The target was the Death on curing protein from Polynucleobacter, or possibly one domain of it: MHFHLLDESDLVEIHDSVIGSHELQGLAVDKSLSGVLARLQNRINYGLMNDVFQYAACAGIFIAKAHCFNDANKRTAAAVVHLILLTHNYSPNFDNNDLGKWIVLVVNDALDEGQFAEFLRQTC

The starting design was a 66-residue minibinder: MSIKIKIKIAKKLIKGARKTEEKLKEAREEVMEILKEHVPDPEEREFYLENFVKFALAIVYFEKNF

Predicted starting complex, target first:
């Protein structure tokens, strides 16, 4: 399975796009994006992803929970999920509230990666 | 069309969506000019425009509610 991968500059630019001017900009002290991207690449390399929805869900969870940015980590995760789907030519039909609810649930361990991927799949 | 251009499009639309309906309309027009330069198929242009506008509105909603 071939996925269109995001790099560190993509994540920074997505974060820039979603963070407000009143919020604390940039990466948190002693944090980097390389760990998140390495973990994601490892999941791909070990054949644990069967479709783009598993890829999007995994990326969203890793970004939301790693706390690499000072602010807007959940918002950045939501944007990354949505962009991954659009980049793979899906037209997501979840309402504005759904993705936010799902991101909050996965951060709280109330929704697992497989369930998140399935919700994404069902709305595309 | 590259992921870099897609992120640029998203950024323009989010910026407009945060401001006013008029600013979002201006952003849509700017994005269509970008799409014309990079996407020869008119149906594919419509796909990108409509879906990226939906994306931008979802992000603004997320910002206000989460």
């Amino acid at each position: 399975m071939h996925f269109h991968l995001l790099d560190e500059s993509d994540l920074v630019e997505i974060h820039d796009s979603v963070i407000g001017s009143h919020e604390l900009q940039g990466l948190a002290v002693d944090k980097s994006l390389s760990g998140v991207l390495a973990r994601l690449q490892n999941r791909i390399n070990y054949g644990l992803m069967n479709d783009v929805f598993q890829y999007a869900a995994c990326a969203g969870i890793f970004i939301a929970k790693a706390h690499c940015f000072n602010d807007a980590n959940k918002r950045t995760a939501a944007a990354v999920v949505h962009l991954i789907l659009l980049t793979h030519n899906y037209s997501p039909n979840f309402d504005n509230n759904d993705l936010g609810k799902w991101i909050v649930l996965v951060v709280n361990d109330a929704l697992d990666e497989g369930q998140f991927a399935e919700f994404l799949r069902q709305t595309c | 069309m590259s992921i870099k251009i897609k992120i640029k499009i998203a950024k323009k639309l989010i910026k407009g969506a945060r401001k006013t309906e008029e600013k979002l309309k201006e952003a849509r027009e700017e994005v269509m000019e970008i799409l014309k330069e990079h996407v020869p198929d008119p149906e594919e242009r419509e796909f990108y425009l409509e879906n990226f506008v939906k994306f931008a509105l979802a992000i603004v909603y997320f910002e206000k509610n989460f």

All structures and binding outcomes here were computed, not measured. The binder's first helix lay along target residues L6 to I19, while its third crossed a helical surface that included the target's R75, A79, H82, L86 and N96. Each mutant was built on the template, the best design so far, and compared with it. Substitutions always refer to the binder.

The first mutant was K4M+Y61H. K4 formed salt bridges with target D7 and D10, and Y61 rested on target N96 and N97. Together, the substitutions had no appreciable effect on predicted binding. M4 made no lasting contact, while H61 kept both neighbors and hydrogen-bonded to N97. The salt bridges were apparently dispensable, unless the new bond offset their loss.

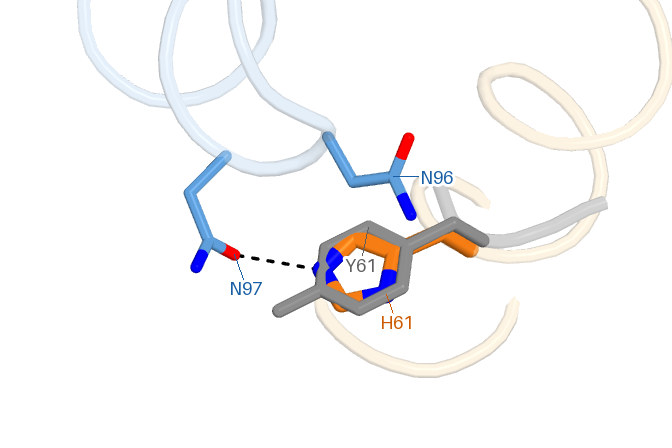
Y61H beside target N96 and N97, with the old side chain gray, the new one orange and target residues blue. The close-ups each come from a single predicted structure, whose polar contacts are dashed; the discussion ignores those that don't recur across predictions.

In K54D+F62H, K54 had only grazed target P92, whereas F62 had lain against target K74, R75, A78 and G100. The prediction placed this mutant far below the template. D54 had no stable partner and H62 touched only target N96, suggesting that a smaller, polar ring filled the phenylalanine's place poorly.

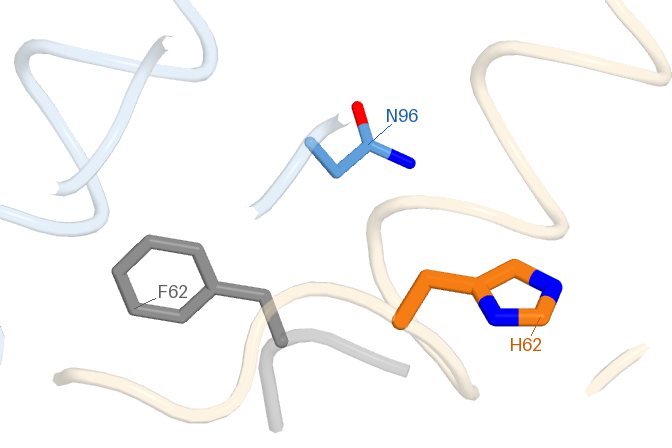
F62H near target N96, with the old binder laid onto the new pose.

I3V+F55W+E63L changed the residues touching target L6 and T87 (I3), A79, H82 and L86 (F55), and R75 (E63). The computed effect was strongly unfavorable. V3 shifted to target H4, L63 added target V18, and W55 lost A79. Tryptophan may have been too bulky here, though it was not tested alone.

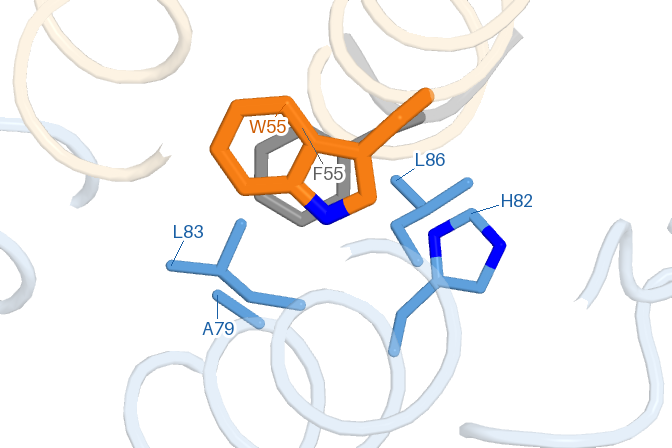
F55W among target A79, H82, L83 and L86.

Y61Q replaced only the ring lying on target N96 and N97. It gave a worse predicted binder. Q61 retained just N96. Since histidine had been tolerated, a flat ring probably covered these two amides better than a flexible chain.

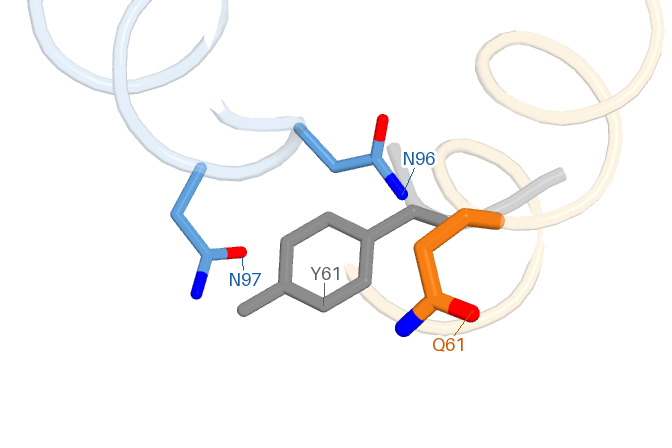
Y61Q beside target N96 and N97.

A58S altered a residue at the edge of contact with target H82 and N96. Modelled binding was on par with the template's. S58 merely brushed H82, so its hydroxyl seemed to have little to offer.

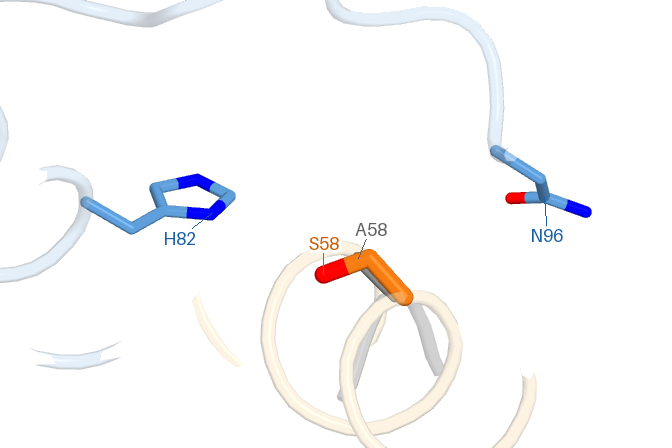
A58S near target H82 and N96.

K54E+F55Y changed the lysine near target P92 and the ring on target A79, H82 and L86. The pair severely impaired predicted binding. E54 found no partner, while Y55 kept its neighbors, added target L83 and hydrogen-bonded to the A79 backbone. More contacts did not mean a better design. Burying a hydroxyl may have been costly, or the acid at 54 may have been responsible.

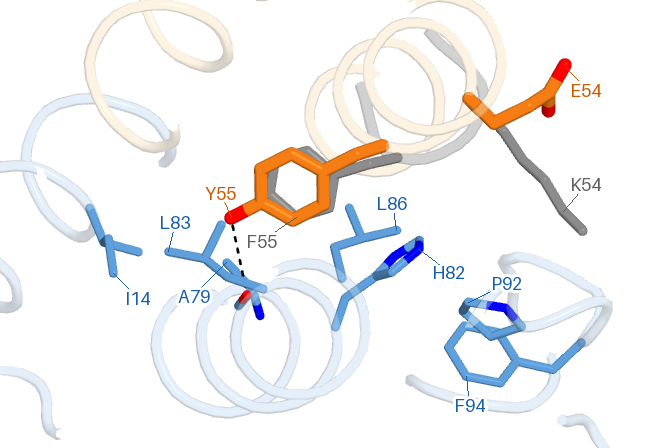
F55Y and K54E with target residues including A79, H82, L83, L86 and P92.

I14T+K54F replaced an isoleucine against target S17 and the same peripheral lysine. The model ranked it below the template. T14 still touched S17 and F54 reached target H82 and F94, but binder R18 lost a hydrogen bond to the target V18 backbone. These contacts did not clearly explain the decline.

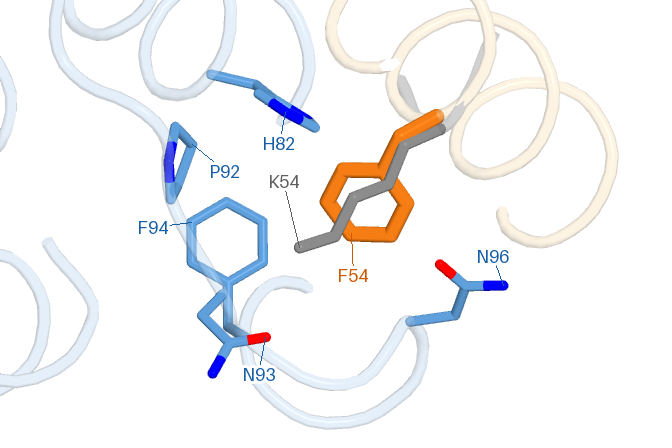
K54F near target H82, P92 and F94.

In I3L+F62S, the original residues had touched target L6 and T87 (I3) and K74, R75, A78 and G100 (F62). The predicted effect was highly unfavorable. L3 kept both partners, but S62 had no persistent contact, again suggesting that position 62 needed a large nonpolar side chain.

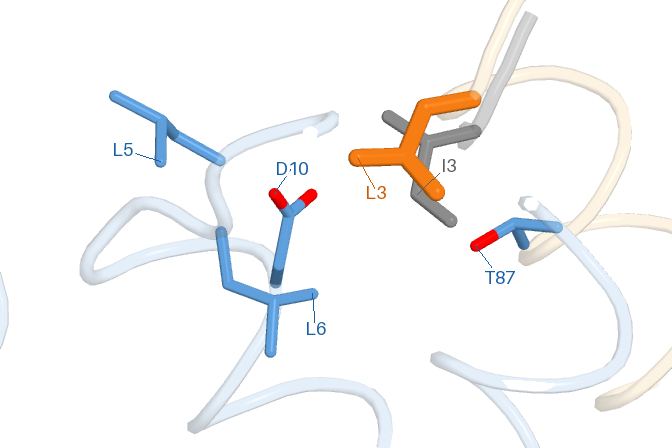
I3L beside target L6, D10 and T87.

R45Q+N51E+I59V involved R45, which had no regular target contact, N51, which touched target L86 and hydrogen-bonded to S91, and I59, which met target V18 and A79. The result was a poorer binder in the model. Q45 remained uninvolved, E51 kept the bond but left L86, and V59 lost A79. Thinner packing on nonpolar surface was a plausible cause.

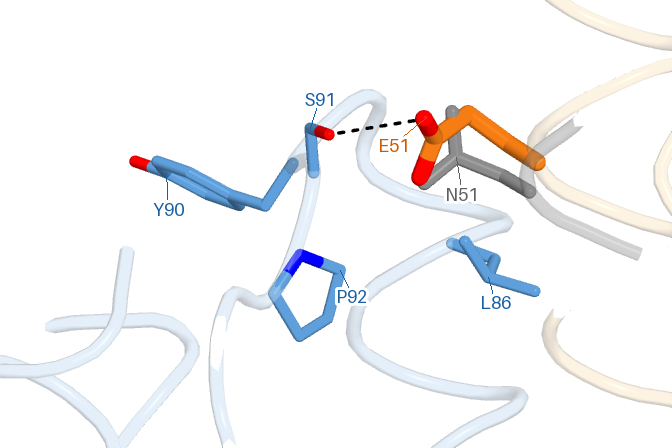
N51E near target L86 and S91.

F47N removed a ring resting on target N89. Predicted binding was comparable to the template's. N47 only skimmed target S91, implying that the phenylalanine had contributed little.

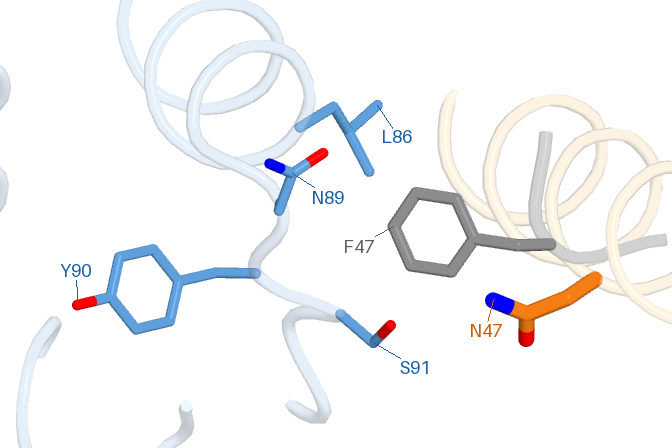
F47N beside target N89 and S91.

R18H+F47V+E63D replaced that ring, the glutamate against target R75, and an arginine hydrogen-bonded to the backbone of target S17, V18 and I19. This combination impaired modelled binding. H18 and V47 made no sustained contacts, although D63 formed a salt bridge with R75. That bridge perhaps failed to compensate for the lost backbone bonds.

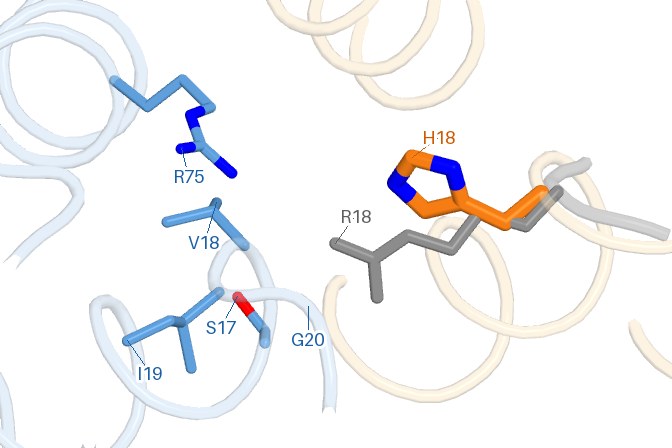
R18H near target S17, V18, I19 and R75.

In I14V+Y48F+F52H, I14 had touched target S17, Y48 had grazed target N89, and F52 had covered target L83 and L86. The mutant fell below the template in the prediction. V14 hardly reached S17, F48 lost contact, and H52 kept only L86. A polar ring probably suited the leucines less well.

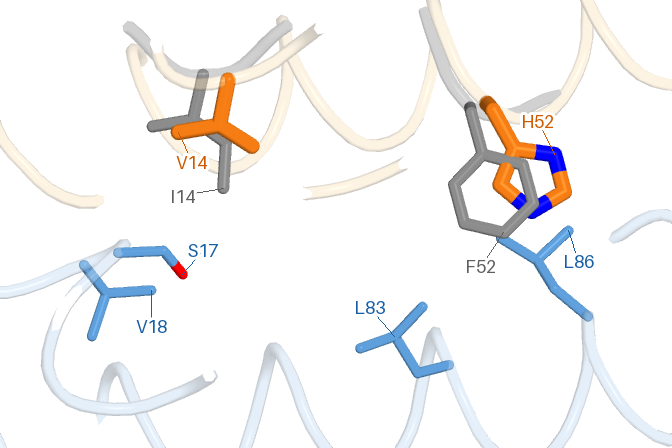
F52H and I14V with target S17, V18, L83 and L86.

F55R+I59M+F66Y changed the residues on target A79, H82 and L86 (F55), V18 and A79 (I59), and N97, G100, K101 and V104 (F66). The computed verdict was very unfavorable. R55 touched target H82 and L83, M59 traded A79 for A78, and Y66 kept only G100 and V104. A charge in this largely nonpolar patch was a likely liability.

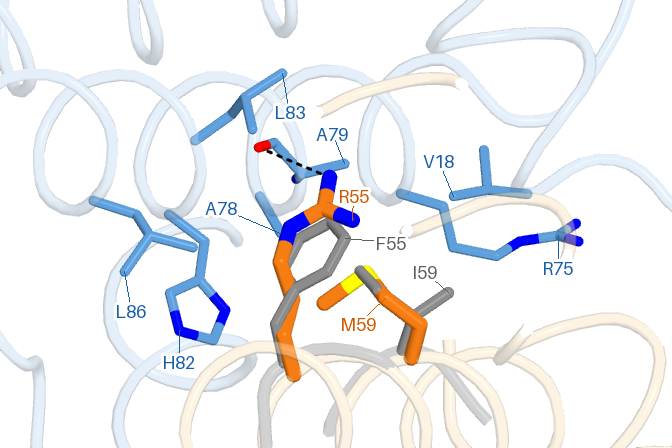
F55R and I59M among target V18, A78, A79, H82, L83 and L86.

R18V+E63R replaced the arginine bonded to the backbone of target S17 to I19, which also lay near the positive target R75, and the glutamate touching R75. It yielded a better predicted binder and became the template. The pose shifted: binder V18 rested on target S17, while R63 hydrogen-bonded to the backbone of target D16, S17 and I19 and lay against target V18. Arginine can donate several hydrogen bonds to backbone carbonyls, and R63 seemingly took over that role, possibly with less repulsion from R75. Neither substitution was tested alone.

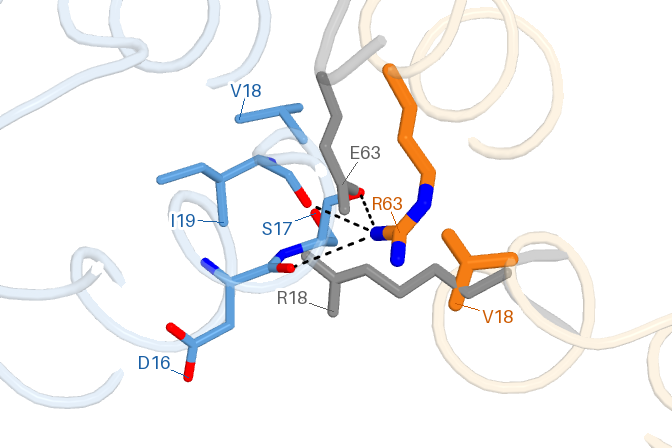
R18V and E63R with target D16, S17, V18 and I19, the old binder laid onto the new pose.

I3T changed a residue that now touched target H4, T87 and H88. Modelled binding exceeded the template's, and the substitution was carried forward. T3 stayed against H4 and T87 and hydrogen-bonded to H4. A small hydroxyl-bearing side chain probably suited these polar neighbors better than a purely nonpolar one.

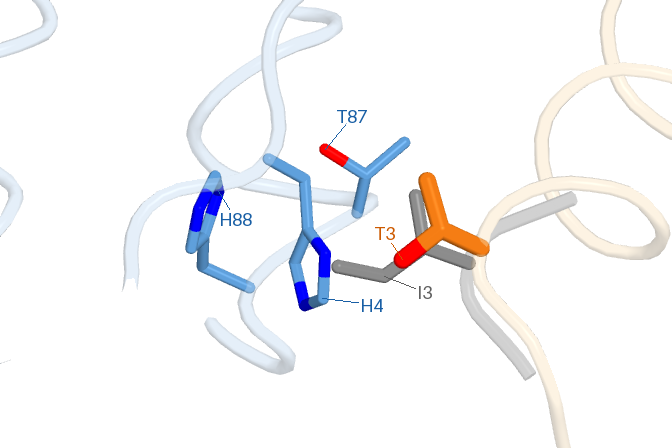
I3T beside target H4, T87 and H88.

In I7F+A58M+F66A, I7 had touched target L6, A58 had brushed target H82 and N96, and F66 had rested on target R75. The substitutions sharply impaired predicted binding. F7 moved to target D10, E13 and L83, M58 pressed on H82 and N96, and A66 made only glancing contacts. Crowding at 7 or 58, or loss of the terminal ring, could have been responsible.

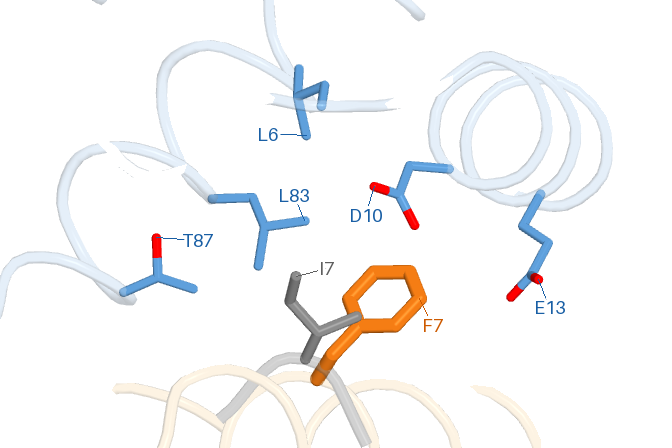
I7F among target L6, D10, E13 and L83.

I5E+F47W+Y61W replaced I5, which had no consistent target contact, F47, now on target S91, and Y61, which lay on target N96 and N97 and hydrogen-bonded to N97. The model placed this mutant above the template, which it then replaced. E5 stayed out of contact, W47 spread across target N89, Y90 and S91, and W61 kept both asparagines without the hydrogen bond. Broader rings plausibly covered these surfaces better, although no single substitution could be credited.

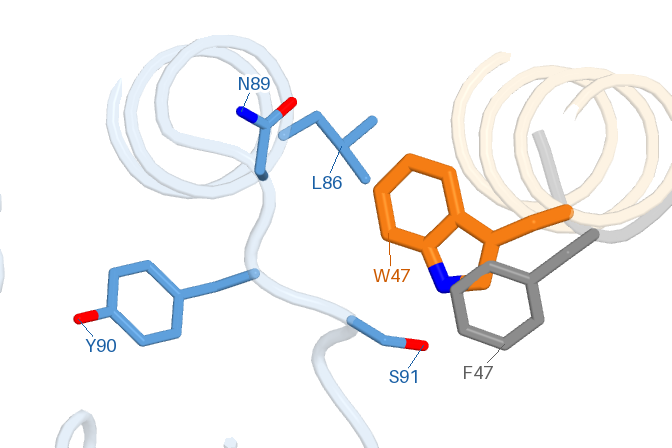
F47W beside target N89, Y90 and S91.

K11R+I59F+F62Y altered the lysine salt-bridged to target D10 and E13, the isoleucine on target S17 and V18, and the ring on target R75, A78, N96 and G100. The predicted effect was markedly unfavorable. R11 kept only E13, F59 exchanged S17 for target A79, and Y62 lost R75 and G100 while gaining target L99. The larger side chains may have disturbed a close fit.

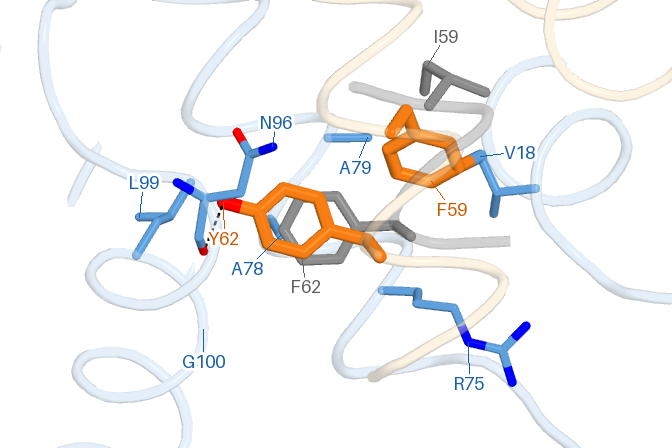
F62Y and I59F among target V18, R75, A78, A79, N96, L99 and G100.

I7Q+F55V+I59K replaced the residues against target L6 and D10 (I7), A79, H82, L83 and L86 (F55), and S17 and V18 (I59). It was a far worse predicted binder. The model could not place it reliably, so no new contacts could be assigned. Shrinking one nonpolar anchor and making two others polar probably removed too much of the interface.

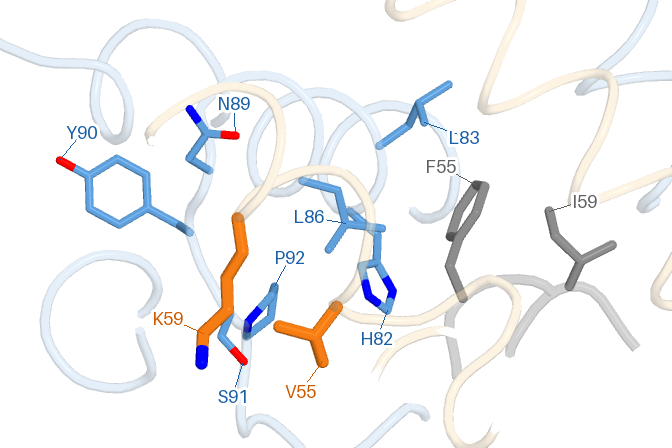
F55V and I59K with target residues including H82, L83 and L86, the mutant laid onto the earlier design's pose.

The best design carried I3T+I5E+R18V+F47W+Y61W+E63R and was predicted to bind far better than the start, with a confidently modelled interface: MSTKEKIKIAKKLIKGAVKTEEKLKEAREEVMEILKEHVPDPEEREWYLENFVKFALAIVWFRKNF

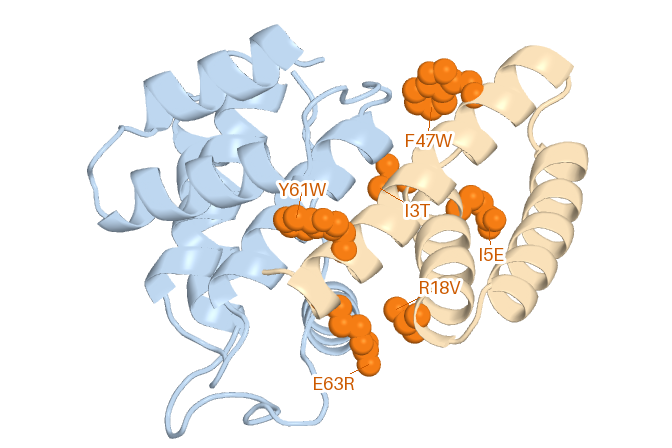
The final complex, with the target pale blue, the binder pale orange and side chains that differ from the start as orange spheres.

Overall, the predictions favored a nonpolar center on the binder's third helix: phenylalanine at 55 against target A79, H82, L83 and L86, phenylalanine at 62 between target R75 and G100, and F52, I59 and F66 alongside. Every mutant that changed 55 or 62 fared far worse, even with another aromatic residue, although each also carried other substitutions.

Around that center, the predictions favored an aromatic ring at 61 over target N96 and N97, tryptophan at 47 over target N89 to S91, and arginine at 63, paired with valine at 18, reaching the target S17 backbone. On the first helix, they favored threonine at 3 bonding to target H4, with I7 retained against target L6 and K11 against the acidic target D10 and E13. They argued against polar, charged or resized side chains in the center, against a flexible amide at 61, and against treating an extra contact as a gain in itself.